Mutational analysis of an antibody Fv against a Bordetella DUF1488 family protein

A cysteine, set between a proline and a valine on a β-strand, marks the site studied here on a DUF1488 family protein from Bordetella. All structures and binding effects described are computed, not measured.

Target sequence: MFDETARFSPNPKGVAFAFDDRGGDPCVGWVSVDALAELMGKDLSQSEALAAYEKHFCRIHAIVERKISVSQGSRVFVEDLFGA

Starting Fv: VH: EVQLQESGPSLVKPSQTLSLTCSVTGDSVTSGYWSWIRKFPGNKLEYMGYIDSDGDTFYHPSLKSRISITRDTSKNQYYLQLNSVTTEDTATYYCARISKNYWGQGTSVTVSS VL: DIVLTQSPATLSVTPGDSVSLSCRASQSVSDRLHWYQQKSHESPRLLIKYASTSLSGIPSRFSGSGSGTDFTLSINSVETEDFGMYFCQQVYNLSWTFGGGTKLEIK

Computed backbone of the complex, before any changes:
Amino acid sequence: MFDETARFSPNPKGVAFAFDDRGGDPCVGWVSVDALAELMGKDLSQSEALAAYEKHFCRIHAIVERKISVSQGSRVFVEDLFGA
Amino acid sequence: EVQLQESGPSLVKPSQTLSLTCSVTGDSVTSGYWSWIRKFPGNKLEYMGYIDSDGDTFYHPSLKSRISITRDTSKNQYYLQLNSVTTEDTATYYCARISKNYWGQGTSVTVSS
Amino acid sequence: DIVLTQSPATLSVTPGDSVSLSCRASQSVSDRLHWYQQKSHESPRLLIKYASTSLSGIPSRFSGSGSGTDFTLSINSVETEDFGMYFCQQVYNLSWTFGGGTKLEIK
């Protein structure tokens, strides 16, 4: 369901993770550090961003699934946290 | 009926940039995930990266500082750019839409002085 | 990094034989393991996705099994067009590593 080996991606700043769409193509999801900071209510270091992803992965993966289903890509930004 | 064709130089000098084109007919490069894969001498495969339907890219971690994948939707083409090549980048390069099993024929690139 | 070890490196068989090709991962990759075929002078093709799911158009004599660290590609009654290289690939983490391949050749 989620990638236990997610990693920090610095340009733009975010966390990349493997994502299972079952289609046979490699799939990568991504969540911005700003979105993770919003979830945590504070600015985040690189290690804190990884921990924030691990803490919130269910919500983040659900957003990716929703966005893919409506052809909005696989990246999660601050604005995507609304309505989830 | 979908066809992919790689094109570009067969010989590149070390420290230069390798640039390849994948020309796609029969399907749109905005439809799904469009990948670059290479095969080294000795039958070793490496997944290099993709560009997705939104134009977002992913790159293999070992190549991240040197690779760029882009597209031109009006020409229905996508591109590989690999900077600062060495002889270890000598390989056959494939473009592919893997989940549909659409593959180019491959293009052999040698990096040599 | 996750290492995929394929064995044997070369498998010599007679058409009609049934064979199994092994892929072993250095750590669990769940079911996120794909199998590819590449015949001489051809491009690769994806045969099996997610350990056991065949792609459309792949002959039924090909099947995949396993999970975790041990995976098998089985070919029931090898045909002459099946000779070539077979590669496994993990898609569990972002390295998407391939194994070293098994060459299937005529005895």
């Amino acid at each position: 369901m989620f990638d236990e080996t997610a990693r920090f991606s610095p340009n733009p700043k975010g966390v990349a993770f493997a994502f299972d769409d079952r289609g046979g193509d490699p799939c990568v999801g991504w969540v911005s550090v700003d979105a993770l900071a919003e979830l945590m209510g504070k600015d985040l270091s690189q290690s804190e961003a990884l921990a924030a992803y691990e803490k919130h992965f269910c919500r983040i993966h659900a957003i990716v699934e929703r966005k893919i289903s409506v052809s909005q890509g696989s990246r999660v930004f601050v604005e995507d946290l609304f309505g989830a | 009926e979908v066809q992919l064709q790689e094109s570009g130089p067969s010989l590149v000098k070390p420290s230069q940039t390798l640039s390849l084109t994948c020309s796609v007919t029969g399907d749109s490069v905005t439809s799904g995930y469009w990948s670059w894969i290479r095969k080294f001498p000795g039958n070793k495969l490496e997944y290099m990266g993709y560009i997705d339907s939104d134009g977002d890219t992913f790159y293999h971690p070992s190549l991240k500082s040197r690779i760029s994948i882009t597209r031109d939707t009006s020409k229905n083409q996508y591109y590989l750019q690999l900077n600062s090549v060495t002889t270890e980048d000598t390989a056959t390069y494939y473009c592919a839409r893997i989940s549909k099993n659409y593959w180019g024929q491959g293009t052999s690139v040698t990096v040599s002085s | 990094d996750i290492v995929l070890t394929q064995s044997p490196a070369t498998l010599s068989v007679t058409p009609g034989d049934s064979v199994s090709l092994s892929c072993r991962a250095s750590q669990s990759v769940s079911d996120r393991l794909h199998w590819y075929q590449q015949k001489s002078h051809e491009s690769p093709r994806l045969l099996i996705k997610y350990a056991s799911t065949s792609l459309s158009g792949i002959p039924s004599r090909f099947s995949g099994s396993g999970s975790g660290t041990d995976f098998t590609l089985s070919i029931n009654s090898v045909e002459t067009e099946d000779f070539g290289m077979y590669f496994c690939q993990q898609v569990y983490n972002l390295s998407w590593t391939f194994g070293g391949g098994t060459k299937l050749e005529i005895k």

Residues are numbered sequentially along each chain, not by an antibody scheme. Each mutant is built on and compared with the template, meaning the best design up to that point.

1. Heavy-chain F58K: predicted binding deteriorates versus the template. Heavy-chain Phe58, in CDR-H2, rests against target Val28, pairing an aromatic ring with an aliphatic side chain. The lysine mutant cannot be placed reliably on the target, so its contacts are unknown, but a flexible, charged residue is plausibly a poor cover for the valine. Phenylalanine stays.

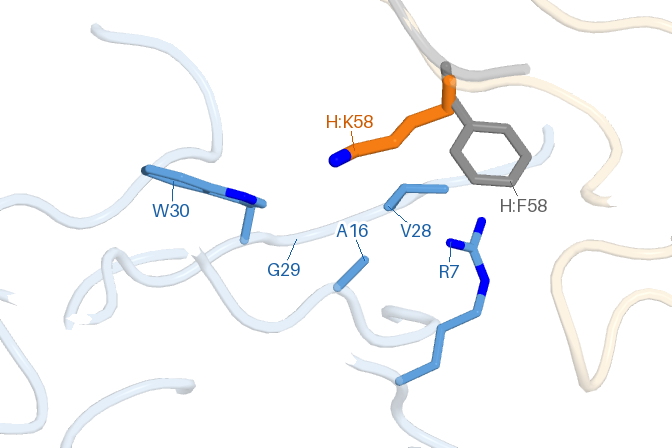
Heavy-chain F58K, overlaid on the template's pose, with the old side chain in gray, the new one in orange, and target Arg7, Ala16, Val28, Gly29 and Trp30 in blue. Throughout, dashed lines are the polar contacts of just the one model drawn; the text counts only contacts that most of the models share.

2. Introducing heavy-chain S99R lowers the predicted affinity for the target. In the template, this CDR-H3 serine hydrogen-bonds to target Asp25. Arginine could in principle pair with that carboxylate, yet the mutant yields no dependable model of the complex. The long side chain may not fit where a short hydroxyl does, and the mutation is dropped.

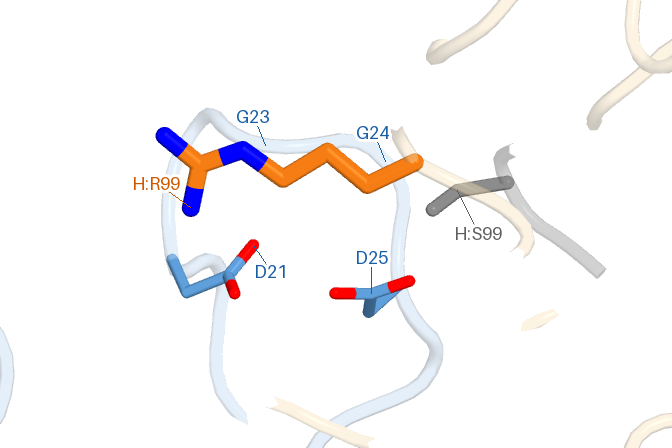
Heavy-chain S99R with target Asp21, Gly23, Gly24 and Asp25.

3. Light-chain N93G, when compared with the template, produces much tighter modelled binding. The CDR-L3 asparagine lies against target Thr5, whereas glycine only grazes target Thr5 and Ala18. These contacts do not explain so large a gain; glycine may ease the loop's backbone geometry or avoid burying a polar amide. This mutant becomes the template.

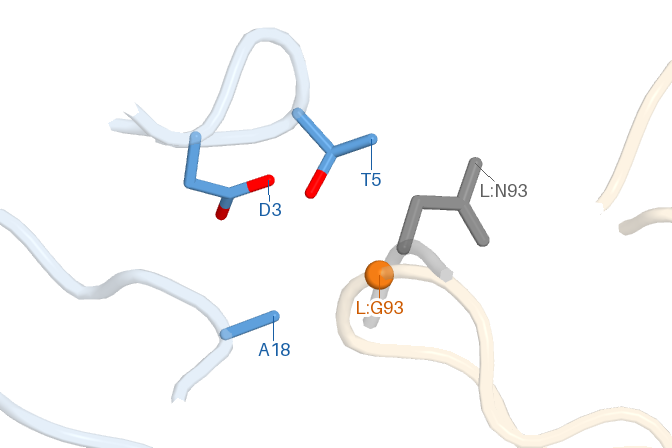
Light-chain N93G with target Asp3, Thr5 and Ala18.

4. In the light-chain S95H mutant, predicted recognition of the target is far poorer than in the template. Neither serine nor histidine at this CDR-L3 position holds a persistent contact with the target. Elsewhere, light-chain Tyr50 loses its packing against target Gly24, which suggests an indirect effect but hardly accounts for its size. The template is unchanged.

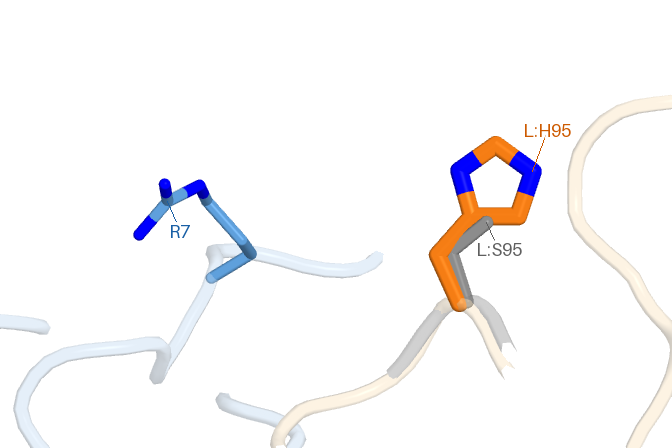
Light-chain S95H with target Arg7.

5. With heavy-chain Y50M in place, the binder is predicted to fall far short of the template. The CDR-H2 tyrosine packs against target Cys27 and hydrogen-bonds to the backbone of target Val28. Methionine merely brushes target Pro26, Cys27 and Val28, and light-chain Trp96 also loses contact with the cysteine. Hydrophobicity alone seems not to replace a rigid ring bearing a hydroxyl, and tyrosine is retained.

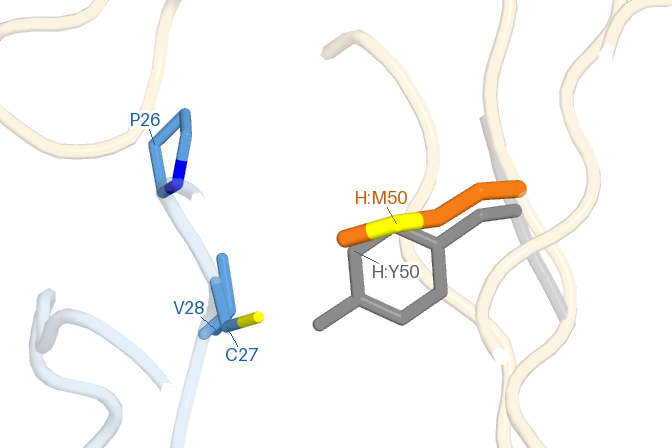
Heavy-chain Y50M with target Pro26, Cys27 and Val28.

6. Heavy-chain D56Y: computed binding weakens relative to the template. The CDR-H2 aspartate both packs against target Arg75 and forms a salt bridge with it; tyrosine keeps only the packing. Heavy-chain Tyr47 gains contact with target Pro26, and heavy-chain Ser99 with target Gly23 and Asp25. However, heavy-chain Tyr50 and light-chain Trp96 release target Cys27, and light-chain Val91 releases target Pro26. The missing charge pair probably contributes to the decline, and aspartate stays.

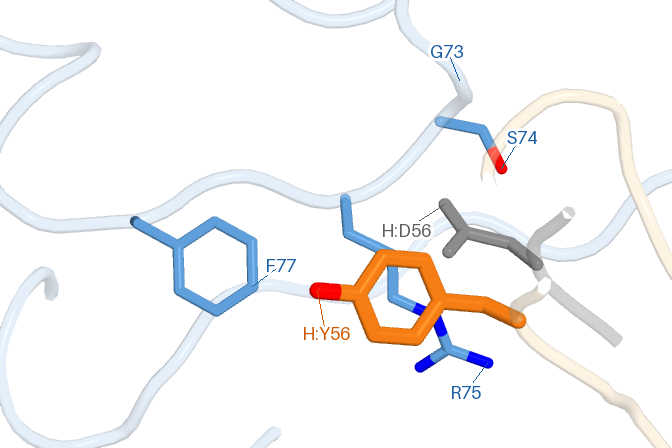
Heavy-chain D56Y with target Gly73, Ser74, Arg75 and Phe77.

7. Introducing light-chain Y50F+V91P reduces the expected affinity. Light-chain Tyr50, in CDR-L2, hydrogen-bonds to target Asp20 and the Gly24 backbone; phenylalanine, lacking the hydroxyl, instead leans on target Asp20 and Arg22. In CDR-L3, proline touches target Pro26 as valine does. Heavy-chain Tyr47 and Ser99 gain contacts, while light-chain Trp96 loses target Cys27. The effects of the two mutations cannot be separated, and neither is kept.

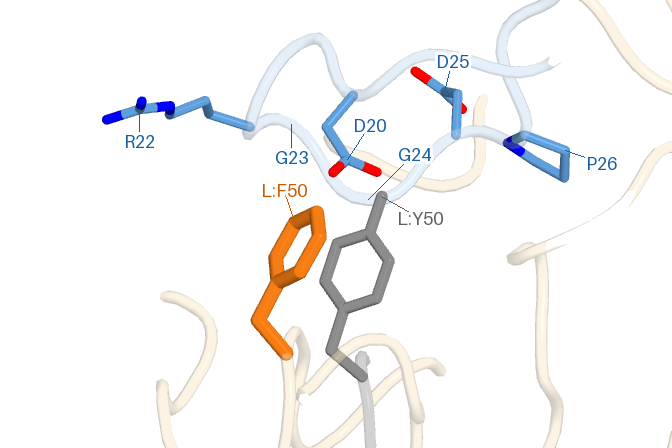
Light-chain Y50F with target Asp20, Arg22, Gly24 and neighbouring residues.

8. Heavy-chain D54G + light-chain S95H, set against the template, produces tighter predicted binding. Heavy-chain Asp54, in CDR-H2, sits against target Gln72 and Gly73, whereas glycine only skims the target loop from Ser71 to Gly73. Light-chain His95 lightly touches target Arg7, and heavy-chain Arg97 loses its salt bridge to target Asp25. Since S95H alone is strongly unfavourable on the same template, D54G is the likely source of the gain, perhaps by giving that loop room, although the two may cooperate. Both are carried forward.

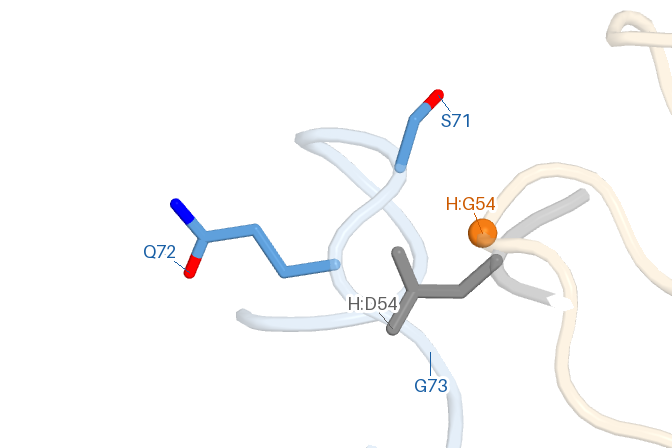
Heavy-chain D54G with target Ser71, Gln72 and Gly73.

9. In the heavy-chain R97N mutant, modelled recognition of the target improves over the template. The CDR-H3 arginine now makes only glancing contact with target Asp25, and asparagine has no lasting target contact. Heavy-chain Ser53 comes to rest on target Ser71, while heavy-chain Ser99 loses its hydrogen bond to target Asp25. Removing a bulky charge that no longer has a firm partner may be the benefit. R97N enters the template.

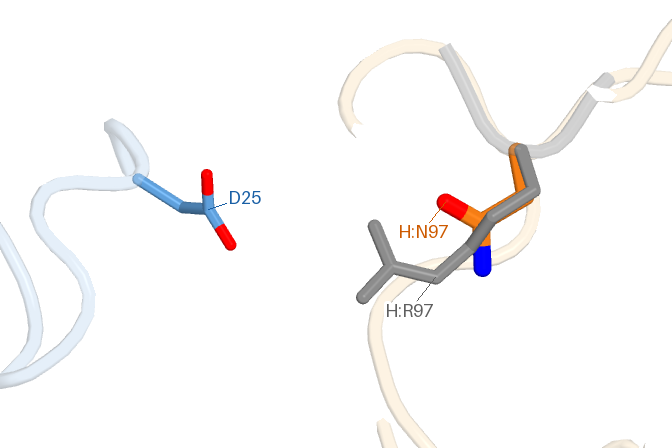
Heavy-chain R97N with target Asp25.

10. With heavy-chain Y33W in place, the binder is expected to underperform the template. The CDR-H1 tyrosine hydrogen-bonds to target Asp21 and lies against Asp21, Asp25 and Cys27. Tryptophan keeps the hydrogen bond and the cysteine contact and reaches target Ile68, but gives up the packing on both aspartates. Despite new contacts elsewhere with target Gly24, Asp25 and Arg75, heavy-chain Tyr50 and light-chain Trp96 both lose target Cys27. The larger ring may crowd its neighbours, and tyrosine remains.

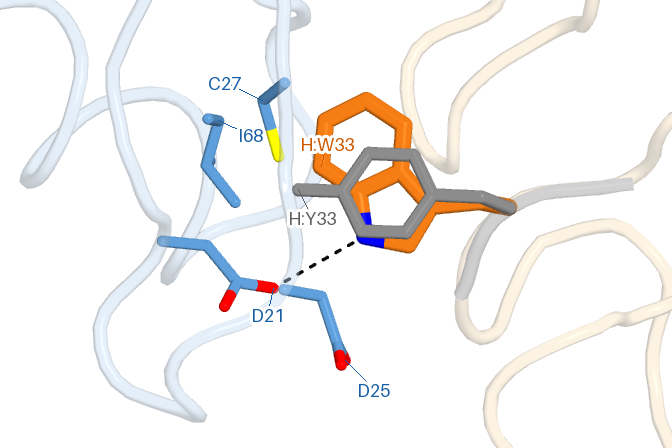
Heavy-chain Y33W with target Asp21, Asp25, Cys27 and Ile68.

11. Heavy-chain D52L: predicted binding declines versus the template. The CDR-H2 aspartate hydrogen-bonds to target Ser74, whereas leucine can only pack against target Gly73 and Ser74. Heavy-chain Ser99 gains contacts with target Gly24 and Asp25, but hydrogen bonds from heavy-chain Thr57 to target Arg75 and from light-chain Tyr50 to target Gly24 disappear, as does the contact of light-chain Trp96 with target Cys27. This polar target loop seems to prefer a polar partner here, and aspartate is kept.

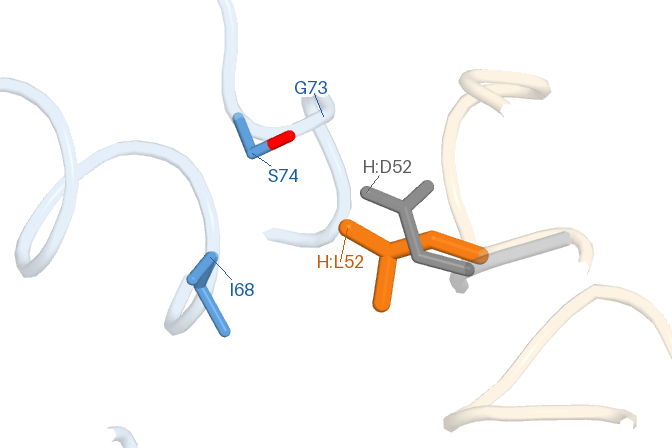
Heavy-chain D52L with target Ile68, Gly73 and Ser74.

12. Introducing heavy-chain Y50R sharply lowers the computed affinity. The template's tyrosine still engages target Cys27 and the Val28 backbone, while no trustworthy bound arrangement emerges for arginine. Together with the methionine result, this suggests that long, flexible side chains, charged or not, cannot reproduce the fit of the phenol against the strand. The mutation is discarded.

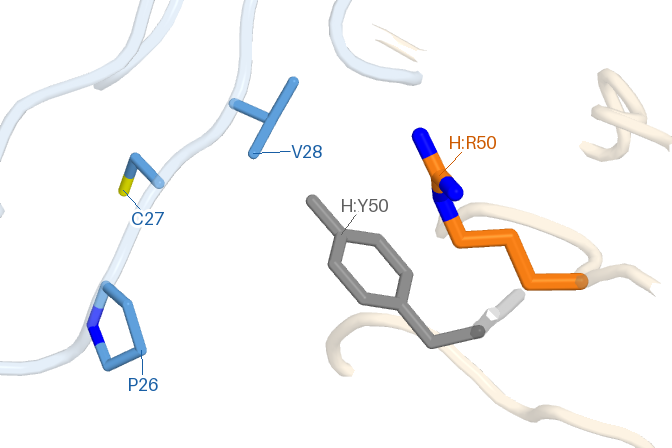
Heavy-chain Y50R with target Pro26, Cys27 and Val28.

13. Light-chain Y50L, compared with the template, produces tighter modelled binding. Tyrosine's hydrogen bonds to target Asp20 and the Gly24 backbone give way to faint leucine contacts with target Gly24 and Pro26. Light-chain Lys49 gains a salt bridge to target Asp25 and heavy-chain Asp52 meets target Ile68, although heavy-chain Tyr33, Asp56 and Thr57 lose contacts with target Asp25, Gly73 and Arg75, respectively. Removing the ring may help the adjacent lysine reach its partner. Leucine is adopted.

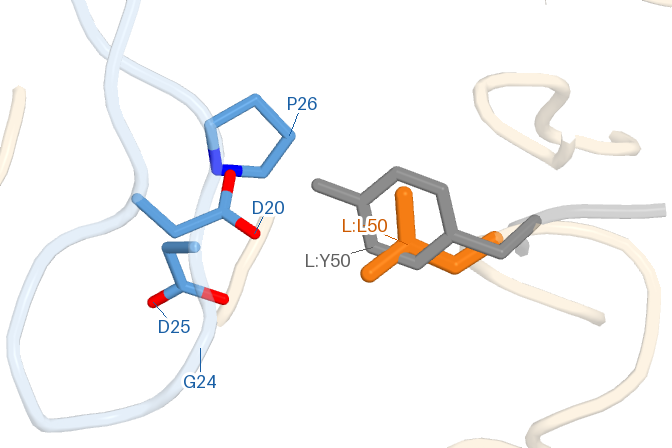
Light-chain Y50L with target Asp20, Gly24, Asp25 and Pro26.

14. In the heavy-chain G54S mutant, predicted recognition is much poorer than in the template. Where glycine scarcely meets the target loop, serine presses on target Ser71 and Gln72 and hydrogen-bonds to the Gly73 backbone. In exchange, heavy-chain Asp52 loses target Ile68 and Ser74, and heavy-chain Ser53 loses target Ser71. Consistent with the earlier removal of aspartate, even a small side chain here may hinder the fit of the rest of CDR-H2. Glycine stays.

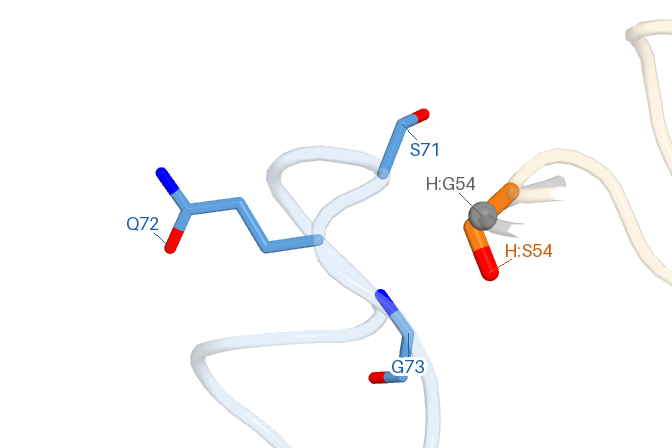
Heavy-chain G54S with target Ser71, Gln72 and Gly73.

15. With heavy-chain D56K in place, the binder is predicted to underperform the template by a wide margin. The aspartate hydrogen-bonds to the backbone of target Ser74 and lies against target Arg75 in a salt bridge. The lysine mutant's position on the target is too uncertain to assign contacts. Charge reversal probably turns attraction to the arginine into repulsion, which would fit a larger penalty than that of neutral tyrosine. The template stands.

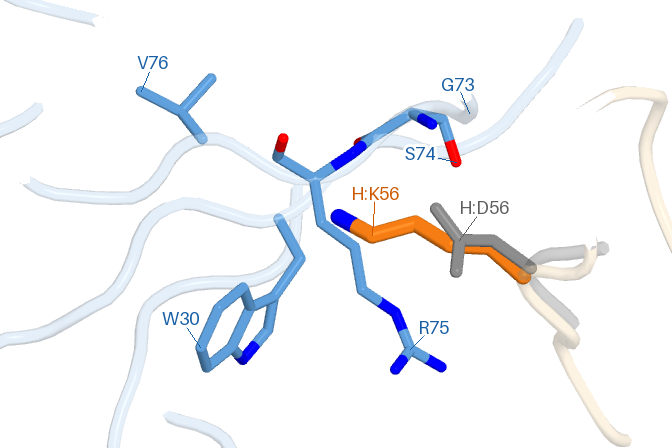
Heavy-chain D56K, overlaid on the template's pose, with target Trp30, Gly73, Ser74, Arg75 and Val76.

The best design overall is mutant 13, carrying heavy-chain D54G+R97N and light-chain Y50L+N93G+S95H. It is predicted to bind far better than the starting Fv, and its interface is modelled with confidence.

Final Fv: VH: EVQLQESGPSLVKPSQTLSLTCSVTGDSVTSGYWSWIRKFPGNKLEYMGYIDSGGDTFYHPSLKSRISITRDTSKNQYYLQLNSVTTEDTATYYCANISKNYWGQGTSVTVSS VL: DIVLTQSPATLSVTPGDSVSLSCRASQSVSDRLHWYQQKSHESPRLLIKLASTSLSGIPSRFSGSGSGTDFTLSINSVETEDFGMYFCQQVYGLHWTFGGGTKLEIK

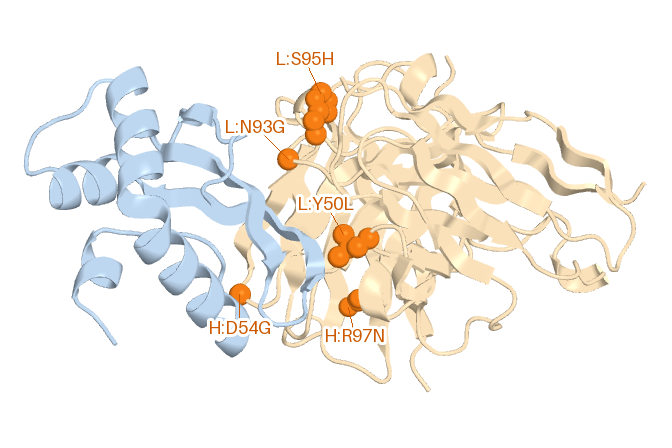
The final complex, with the target in pale blue, the binder in pale orange and the side chains that differ from the start as orange spheres.

The predictions favour aromatic and aliphatic cover for the target strand from Pro26 to Val28. Heavy-chain Tyr50 supplies a ring and a hydrogen bond to the backbone, heavy-chain Tyr33 spans target Cys27 and Asp21, and heavy-chain Phe58 covers target Val28. Light-chain Val91 and Trp96 meet target Pro26, and light-chain Leu94 lies among target Arg7, Ala16, Phe17, Ala18 and Val28, although none of these three light-chain residues is varied alone.

Around this core, the models favour complementary polar groups: heavy-chain Asp56 for target Arg75 and heavy-chain Asp52 for target Ser74, with light-chain Arg32 and Lys49 pairing with target Asp20 and Asp25. They prefer smaller residues elsewhere, namely glycine at heavy-chain 54 and light-chain 93, asparagine at heavy-chain 97 and leucine at light-chain 50. They disfavour positive charge at heavy-chain 50, 56, 58 and 99, methionine at heavy-chain 50, a larger ring at heavy-chain 33, loss of the carboxylate at heavy-chain 52 or 56, and even a hydrogen-bonding serine at heavy-chain 54.